# Reading the interface of a minibinder for a TusA family protein

The surface this binder covers is formed by two helical stretches and an adjoining loop, with hydrophobic side chains lying among charged ones. It belongs to the target, a sulfurtransferase TusA family protein from Myxococcota.

Target sequence: MAAHELDCKGLNCPMPIVRLSQAMRRLTAGEVIVIEADDPAFRADLEAWVRRFGHVIETFDAVTDRIVRATVKKS

Starting binder, 86 residues: QNLKSKVDRILDRIEERYGNKGNEDVVELLNIIAAIFNDARIAGMSREEVLKFGDETVEAVKSMLSKKQLALFKKLKNIFVSELLQ

In silico complex, binder last:
């Protein structure tokens, strides 16, 4: 299946997590979504959200000094 | 022990009280709250900052929620913040 992608660059807390949460509703268990964000709070917000909701951060990469790209799997 | 944070304990109680089987809107809204009011963030905030951040969060998500969902989010956020600050 094609990977799902979200571009959240330029969005501040809480919007990257809100967008991700809404996108996850359209996925089934085991599907992944790739999200890019540059909000300094994104890592902490994402970690708290996946822990509570039961999803998995599969990868977390620095694209630039500010931009990160995360792959998140729906459980 | 302390594996479950205060945030998680509060959210569990709210979910038990207000979440019914199949009430995905409540769960979704609580998960958004959990991500935003995580332990690392609130450890650096005063009482006033937590209250202000809660209000700012409502304004930020306002356009993405239905009128009914927004009313519920405000209610759950207020309950959560009240318990967090006690």

Every structure and binding outcome here is computed, and none has been measured. Each candidate adds two binder mutations to the current lead, initially the starting design, so neither mutation can be judged alone.

## A35K+V61W

Problem: What do bulkier side chains do in helices 2 and 4?

Solution: The candidate ranks far worse, with no reliable pose. Binder A35 rests against target W49, where a long, charged lysine may not fit. Tryptophan may also crowd target P14, which V61 only grazes.

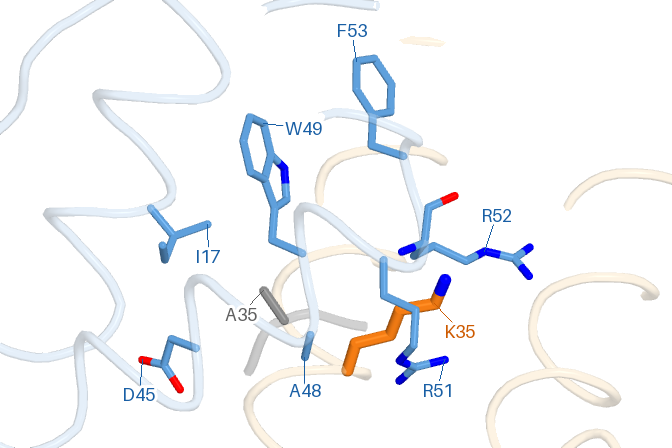
A35K laid onto the earlier pose near target D45 and W49, with the old side chain gray, the new one orange and target residues blue. Here and below, any dashes link polar atoms that lie close in one sampled model; the text follows the consensus of the predictions, so the two can differ.

## K4E+V61A

Problem: How does a charge reversal in helix 1 fare alongside a smaller residue in helix 4?

Solution: This pair is predicted to bind far more tightly and becomes the current lead. Binder K4 has no stable contact, whereas E4 packs against target R51 and forms a salt bridge, plausibly a better match for that positive patch. Binder A61 only brushes target P14 and M15.

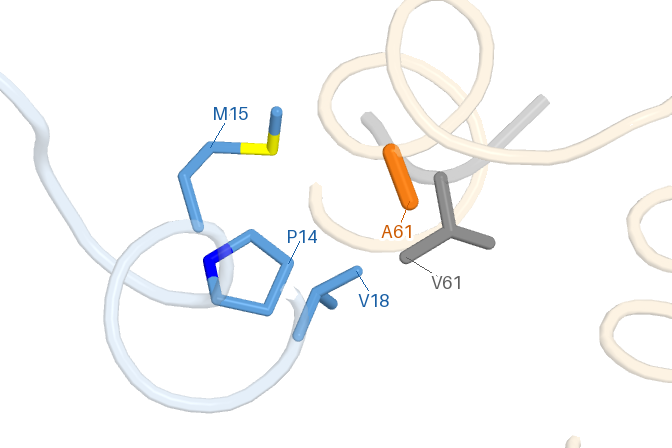
V61A near target P14, M15 and V18.

## V50I+M64A

Problem: What if a helix 4 valine grows while a loop methionine shrinks?

Solution: The design ranks better, and both mutations carry forward. Binder A64 gives up methionine's contact with target R19 but keeps the M15 packing and the backbone hydrogen bond to Q22. Binder position 50 has no lasting contact either way, so the contacts leave the gain unexplained.

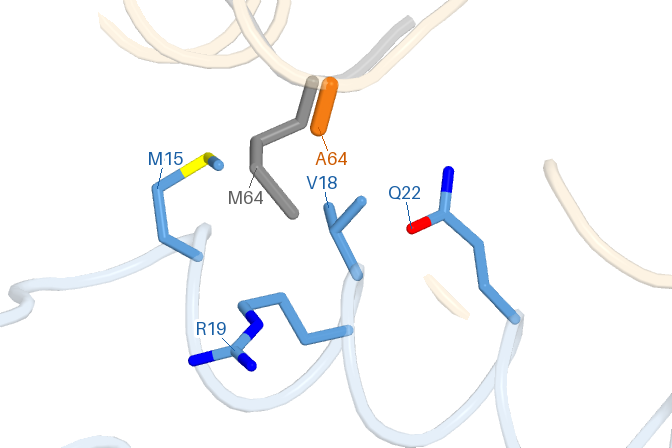
M64A near target M15, R19 and Q22.

## T57V+A64Q

Problem: How do valine in helix 4 and glutamine in that loop compare?

Solution: Predicted binding is far weaker. Binder Q64 reaches target M15, V18 and Q22, but V57 loses threonine's packing on target P14. That loss may matter, or position 64 may prefer a small residue.

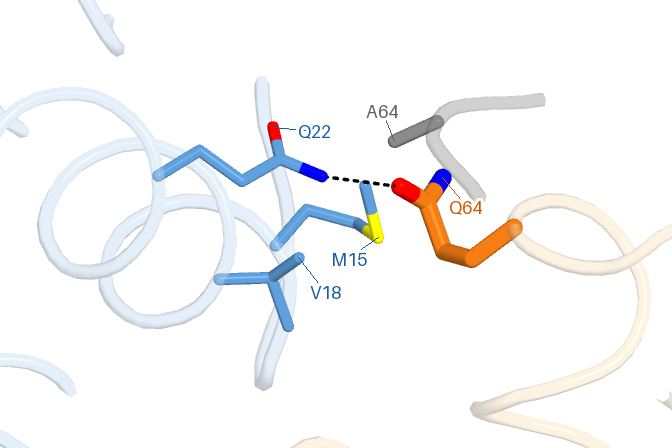
A64Q near target M15, V18 and Q22.

## E15P+D25H

Problem: What follows from replacing an acid in each of the first two helices?

Solution: The result ranks far worse and has no trustworthy pose. In the lead, binder E15 and D25 form salt bridges with target R52 and R25, respectively. Both charges disappear, and proline probably disrupts helix 1 too.

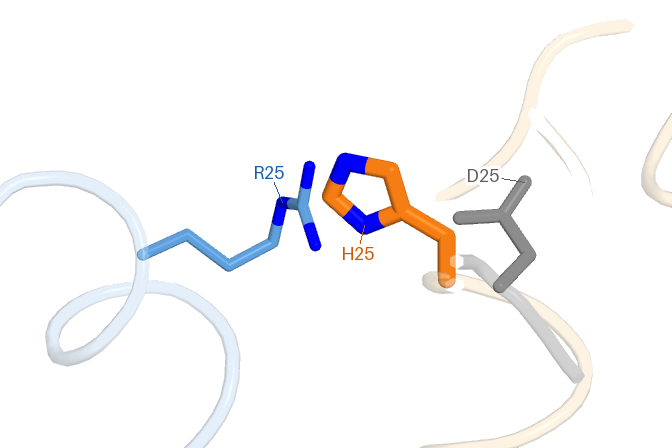
D25H near target R25.

## E28Y+I36L

Problem: How does helix 2 respond to a tyrosine and a leucine?

Solution: It is predicted to bind far more weakly. Binder Y28 lies against target S21, Q22 and R25 but cannot reproduce glutamate's salt bridge to R25. Binder L36 retains target P14 while losing C13, suggesting that isoleucine's shape fits better.

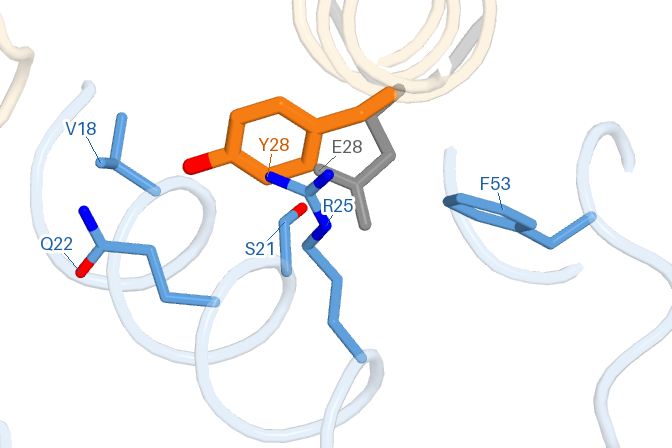
E28Y near target S21, Q22 and R25.

## E28L+A60E

Problem: What if helix 2 loses a glutamate and helix 4 gains one?

Solution: This candidate ranks worse. Binder L28 packs against target S21 and R25 without the salt bridge. Binder E60 touches target P14 as alanine does, but a proline offers its charge no partner.

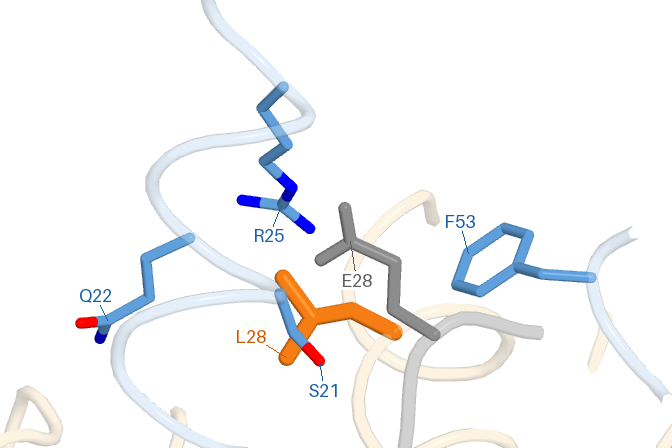
E28L near target S21 and R25.

## I32L+A35T

Problem: What do two modest changes in helix 2 do?

Solution: They rank far worse, leaving the pose uncertain. In the lead, binder I32 sits against target I17, V18 and S21, and A35 against I17, D45 and W49. This patch may be too snug for altered branching or extra bulk.

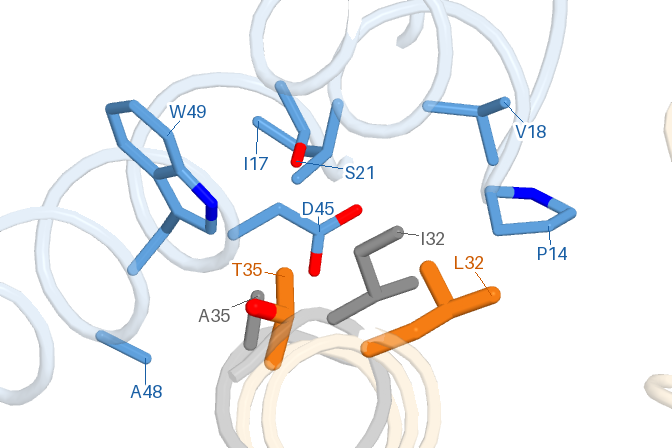
I32L+A35T near target I17, V18 and W49.

## E15S+N38S

Problem: How do serines fare in helix 1 and the loop after helix 2?

Solution: Binding is predicted to be far weaker. Binder S15 loses the salt bridge to target R52. Binder N38 packs against target A44 and hydrogen-bonds to D45, whereas S38 merely skims A48. Both serines look too short.

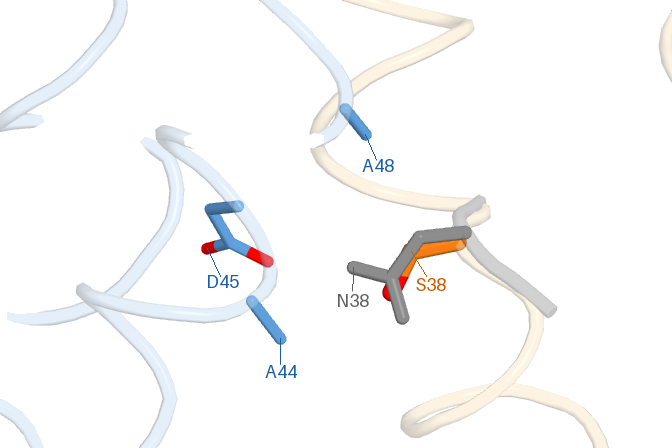
N38S near target A44, D45 and A48.

## E4F+D12H

Problem: What happens when rings replace two helix 1 acids?

Solution: The design ranks worse. Binder F4 still leans on target R51 but has no charge to pair with it, and H12 loses aspartate's link to target R52. Binder D8 also releases R51, so weakened charge pairing is a plausible cause.

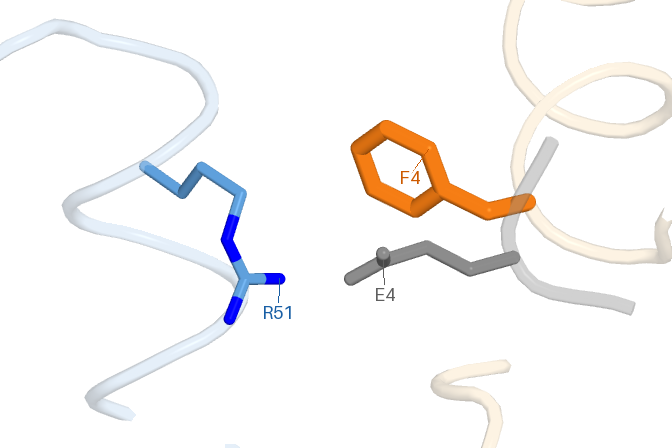
E4F near target R51.

## D12L+E28Q

Problem: How do neutral replacements fare in helices 1 and 2?

Solution: They are predicted to bind more weakly. Binder Q28 exchanges a salt bridge for hydrogen bonds to target S21 and R25, while E24 picks up a bridge to R25. That apparently fails to compensate, as binder positions 12 and 15 both lose their bridges to target R52.

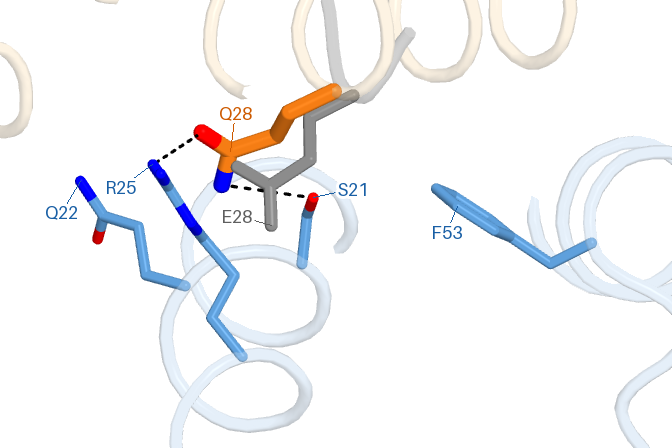
E28Q near target S21 and R25.

## E28R+I32V

Problem: What about a charge reversal and a shorter hydrophobic residue in helix 2?

Solution: The pair ranks far worse. Binder R28 brings positive charge beside target R25, probably turning attraction into repulsion. Binder V32 holds target I17 and V18 but no longer reaches S21.

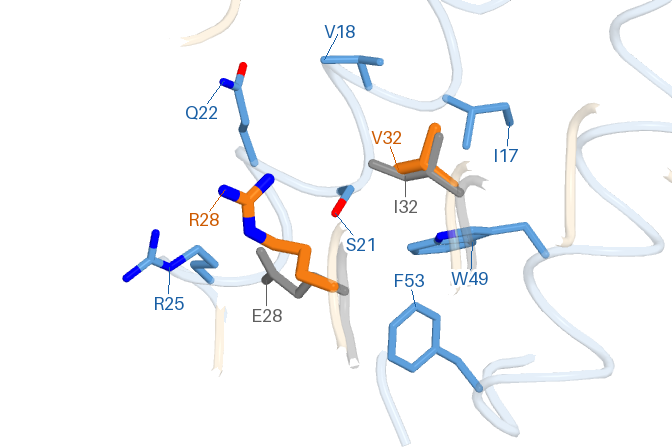
E28R+I32V near target I17, V18, S21 and R25.

## N31G+S82A

Problem: What comes of trimming polar side chains in helices 2 and 5?

Solution: Predicted binding is tighter, making this the current lead. Binder G31 gives up asparagine's packing on target F53, while V27 takes up that contact and E24 bridges to target R25. Glycine may let the helix settle differently, although binder D8 loses target R52 and I32 loses I17. Position 82 has no stable contact before or after.

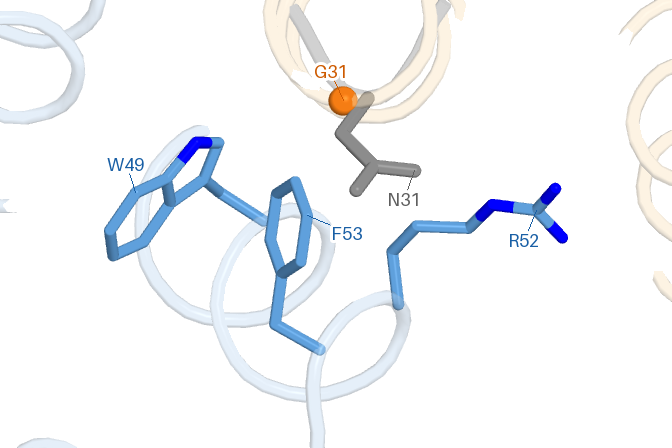
N31G near target W49, R52 and F53.

## G31Y+R41F

Problem: How do aromatic residues fare in helices 2 and 3?

Solution: This candidate ranks far worse. Binder Y31 packs against target R52 and F53, but the recently gained contacts of binder V27 and E24 vanish, perhaps through crowding. Binder F41 also forfeits the salt bridge to target D45.

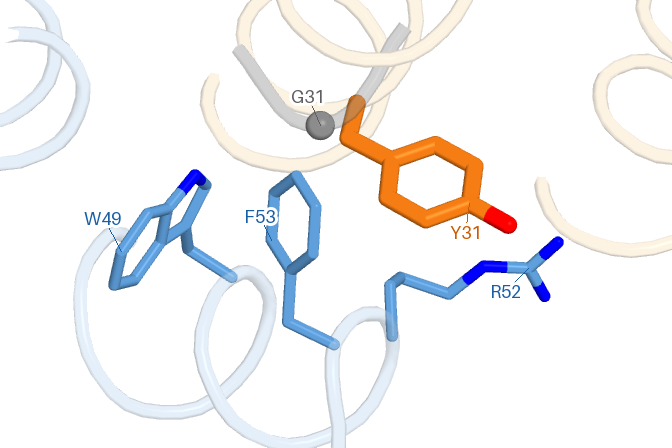
G31Y near target W49, R52 and F53.

## E15N+D25E

Problem: What if helix 1 takes an amide and helix 2 a longer acid?

Solution: The design is predicted to bind far more weakly. Neutral binder N15 hardly reaches target R52, and E25 loses aspartate's bridge to target R25 despite keeping its charge. Geometry seems to count as well.

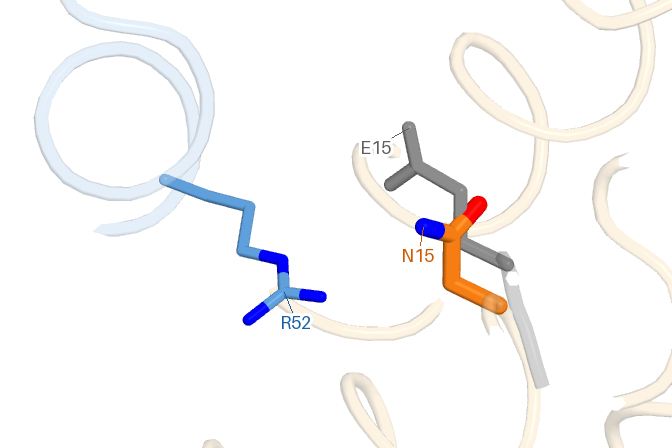
E15N near target R52.

## E28W+A61N

Problem: How does tryptophan in helix 2 combine with asparagine in helix 4?

Solution: The combination ranks far worse. Binder W28 covers target Q22 and R25 without a salt bridge. Binder N61 makes only glancing contact and T57 slips off target P14, possibly because position 61 has little room.

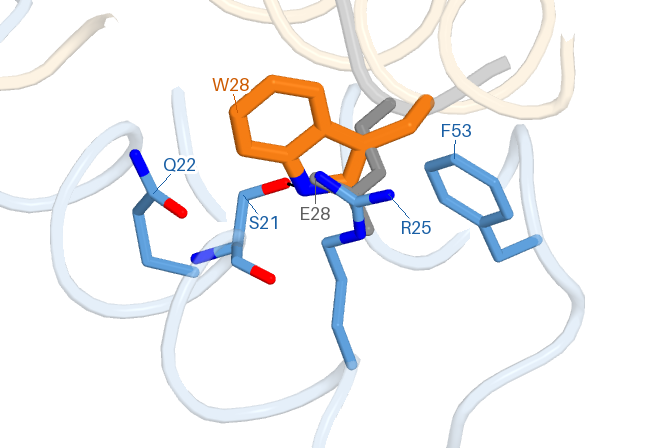
E28W near target Q22 and R25.

## I32S+A60E

Problem: What happens when hydrophobic positions in helices 2 and 4 turn polar?

Solution: Predicted binding is far weaker, and the pose moves. Binder S32 hydrogen-bonds to target S21 and W49 and touches F53, but abandons isoleucine's packing on V18. Binder E60 moves against target M15. Polar contacts appear to be poor substitutes here.

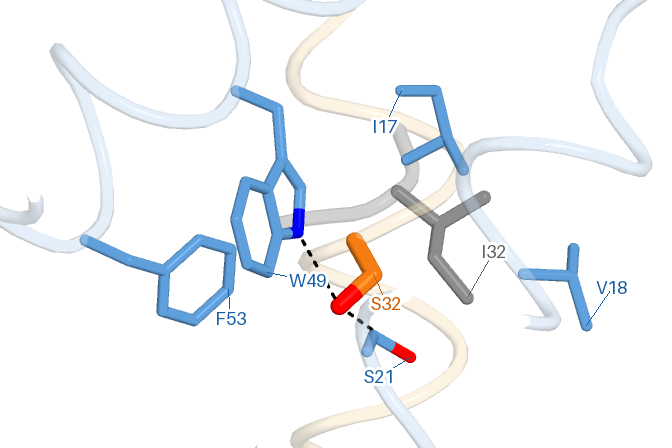
I32S near target V18, S21 and W49.

## E28D+A35M

Problem: How does helix 2 take a shorter acid and a longer hydrophobic residue?

Solution: It ranks far worse, although binder D28 keeps the bridge to target R25. Binder M35 retains target D45 and W49 but loses I17, and N38 lets go of target A44 and D45. Methionine may be wedging the surfaces apart.

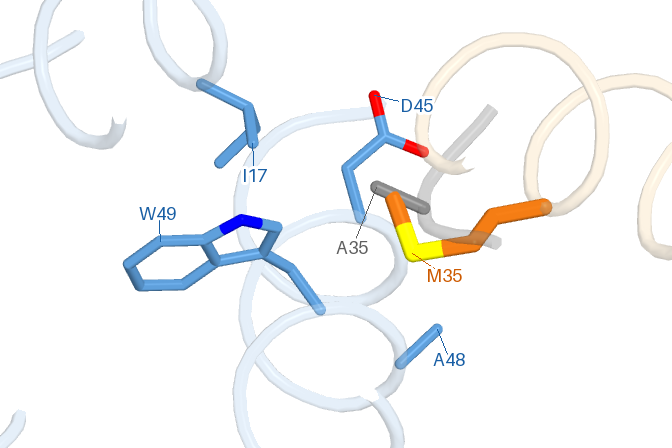
A35M near target I17, D45 and W49.

## E4Y+R41K

Problem: What do tyrosine in helix 1 and lysine in helix 3 change?

Solution: The candidate ranks about the same, so the lead stays. Binder K41 preserves the salt bridge to target D45. Binder Y4 loses hold of target R51, suggesting that this bridge is dispensable in this setting.

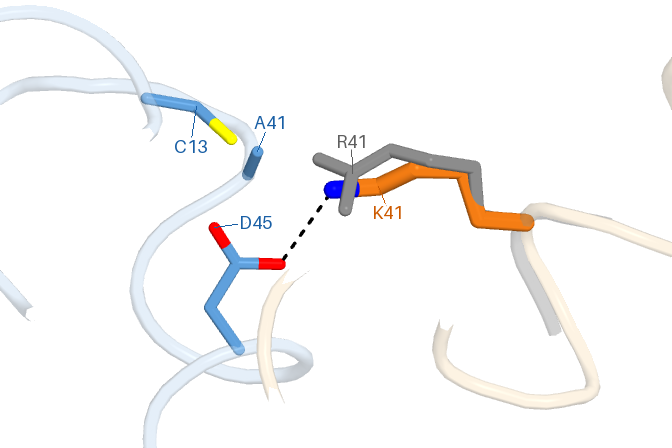
R41K near target D45.

## What this target wants

The best design carries K4E+V50I+N31G+V61A+M64A+S82A. It ranks far better than the start, with a confidently predicted interface.

Final binder: QNLESKVDRILDRIEERYGNKGNEDVVELLGIIAAIFNDARIAGMSREEILKFGDETVEAAKSALSKKQLALFKKLKNIFVAELLQ

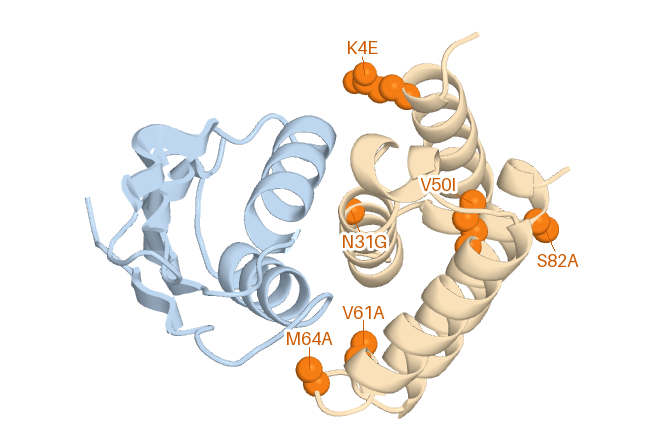
The final complex, with the target pale blue, the binder pale orange and side chains changed from the start as orange spheres.

The predictions favor acids facing the target's arginines: binder E4 and D8 at R51, D12 and E15 at R52, and E24, D25 and E28 at R25. Of these, E4 appears replaceable. Target D45 is well matched by arginine or lysine at binder position 41 and a hydrogen bond from binder N38.

Between these charges, the models favor a close fit: binder I32 on target V18 and S21, A35 on I17 and W49, I36 on C13 and P14, and V27 on target F53. Binder F53 and T57 also cover target C13 and P14, and small residues seem to suit binder positions 31, 61 and 64.

With the caveat that every mutation had a partner, the predictions argue against removing the acids at binder positions 12, 15 and 28, enlarging A35, reshaping I32 or placing glutamate at 60.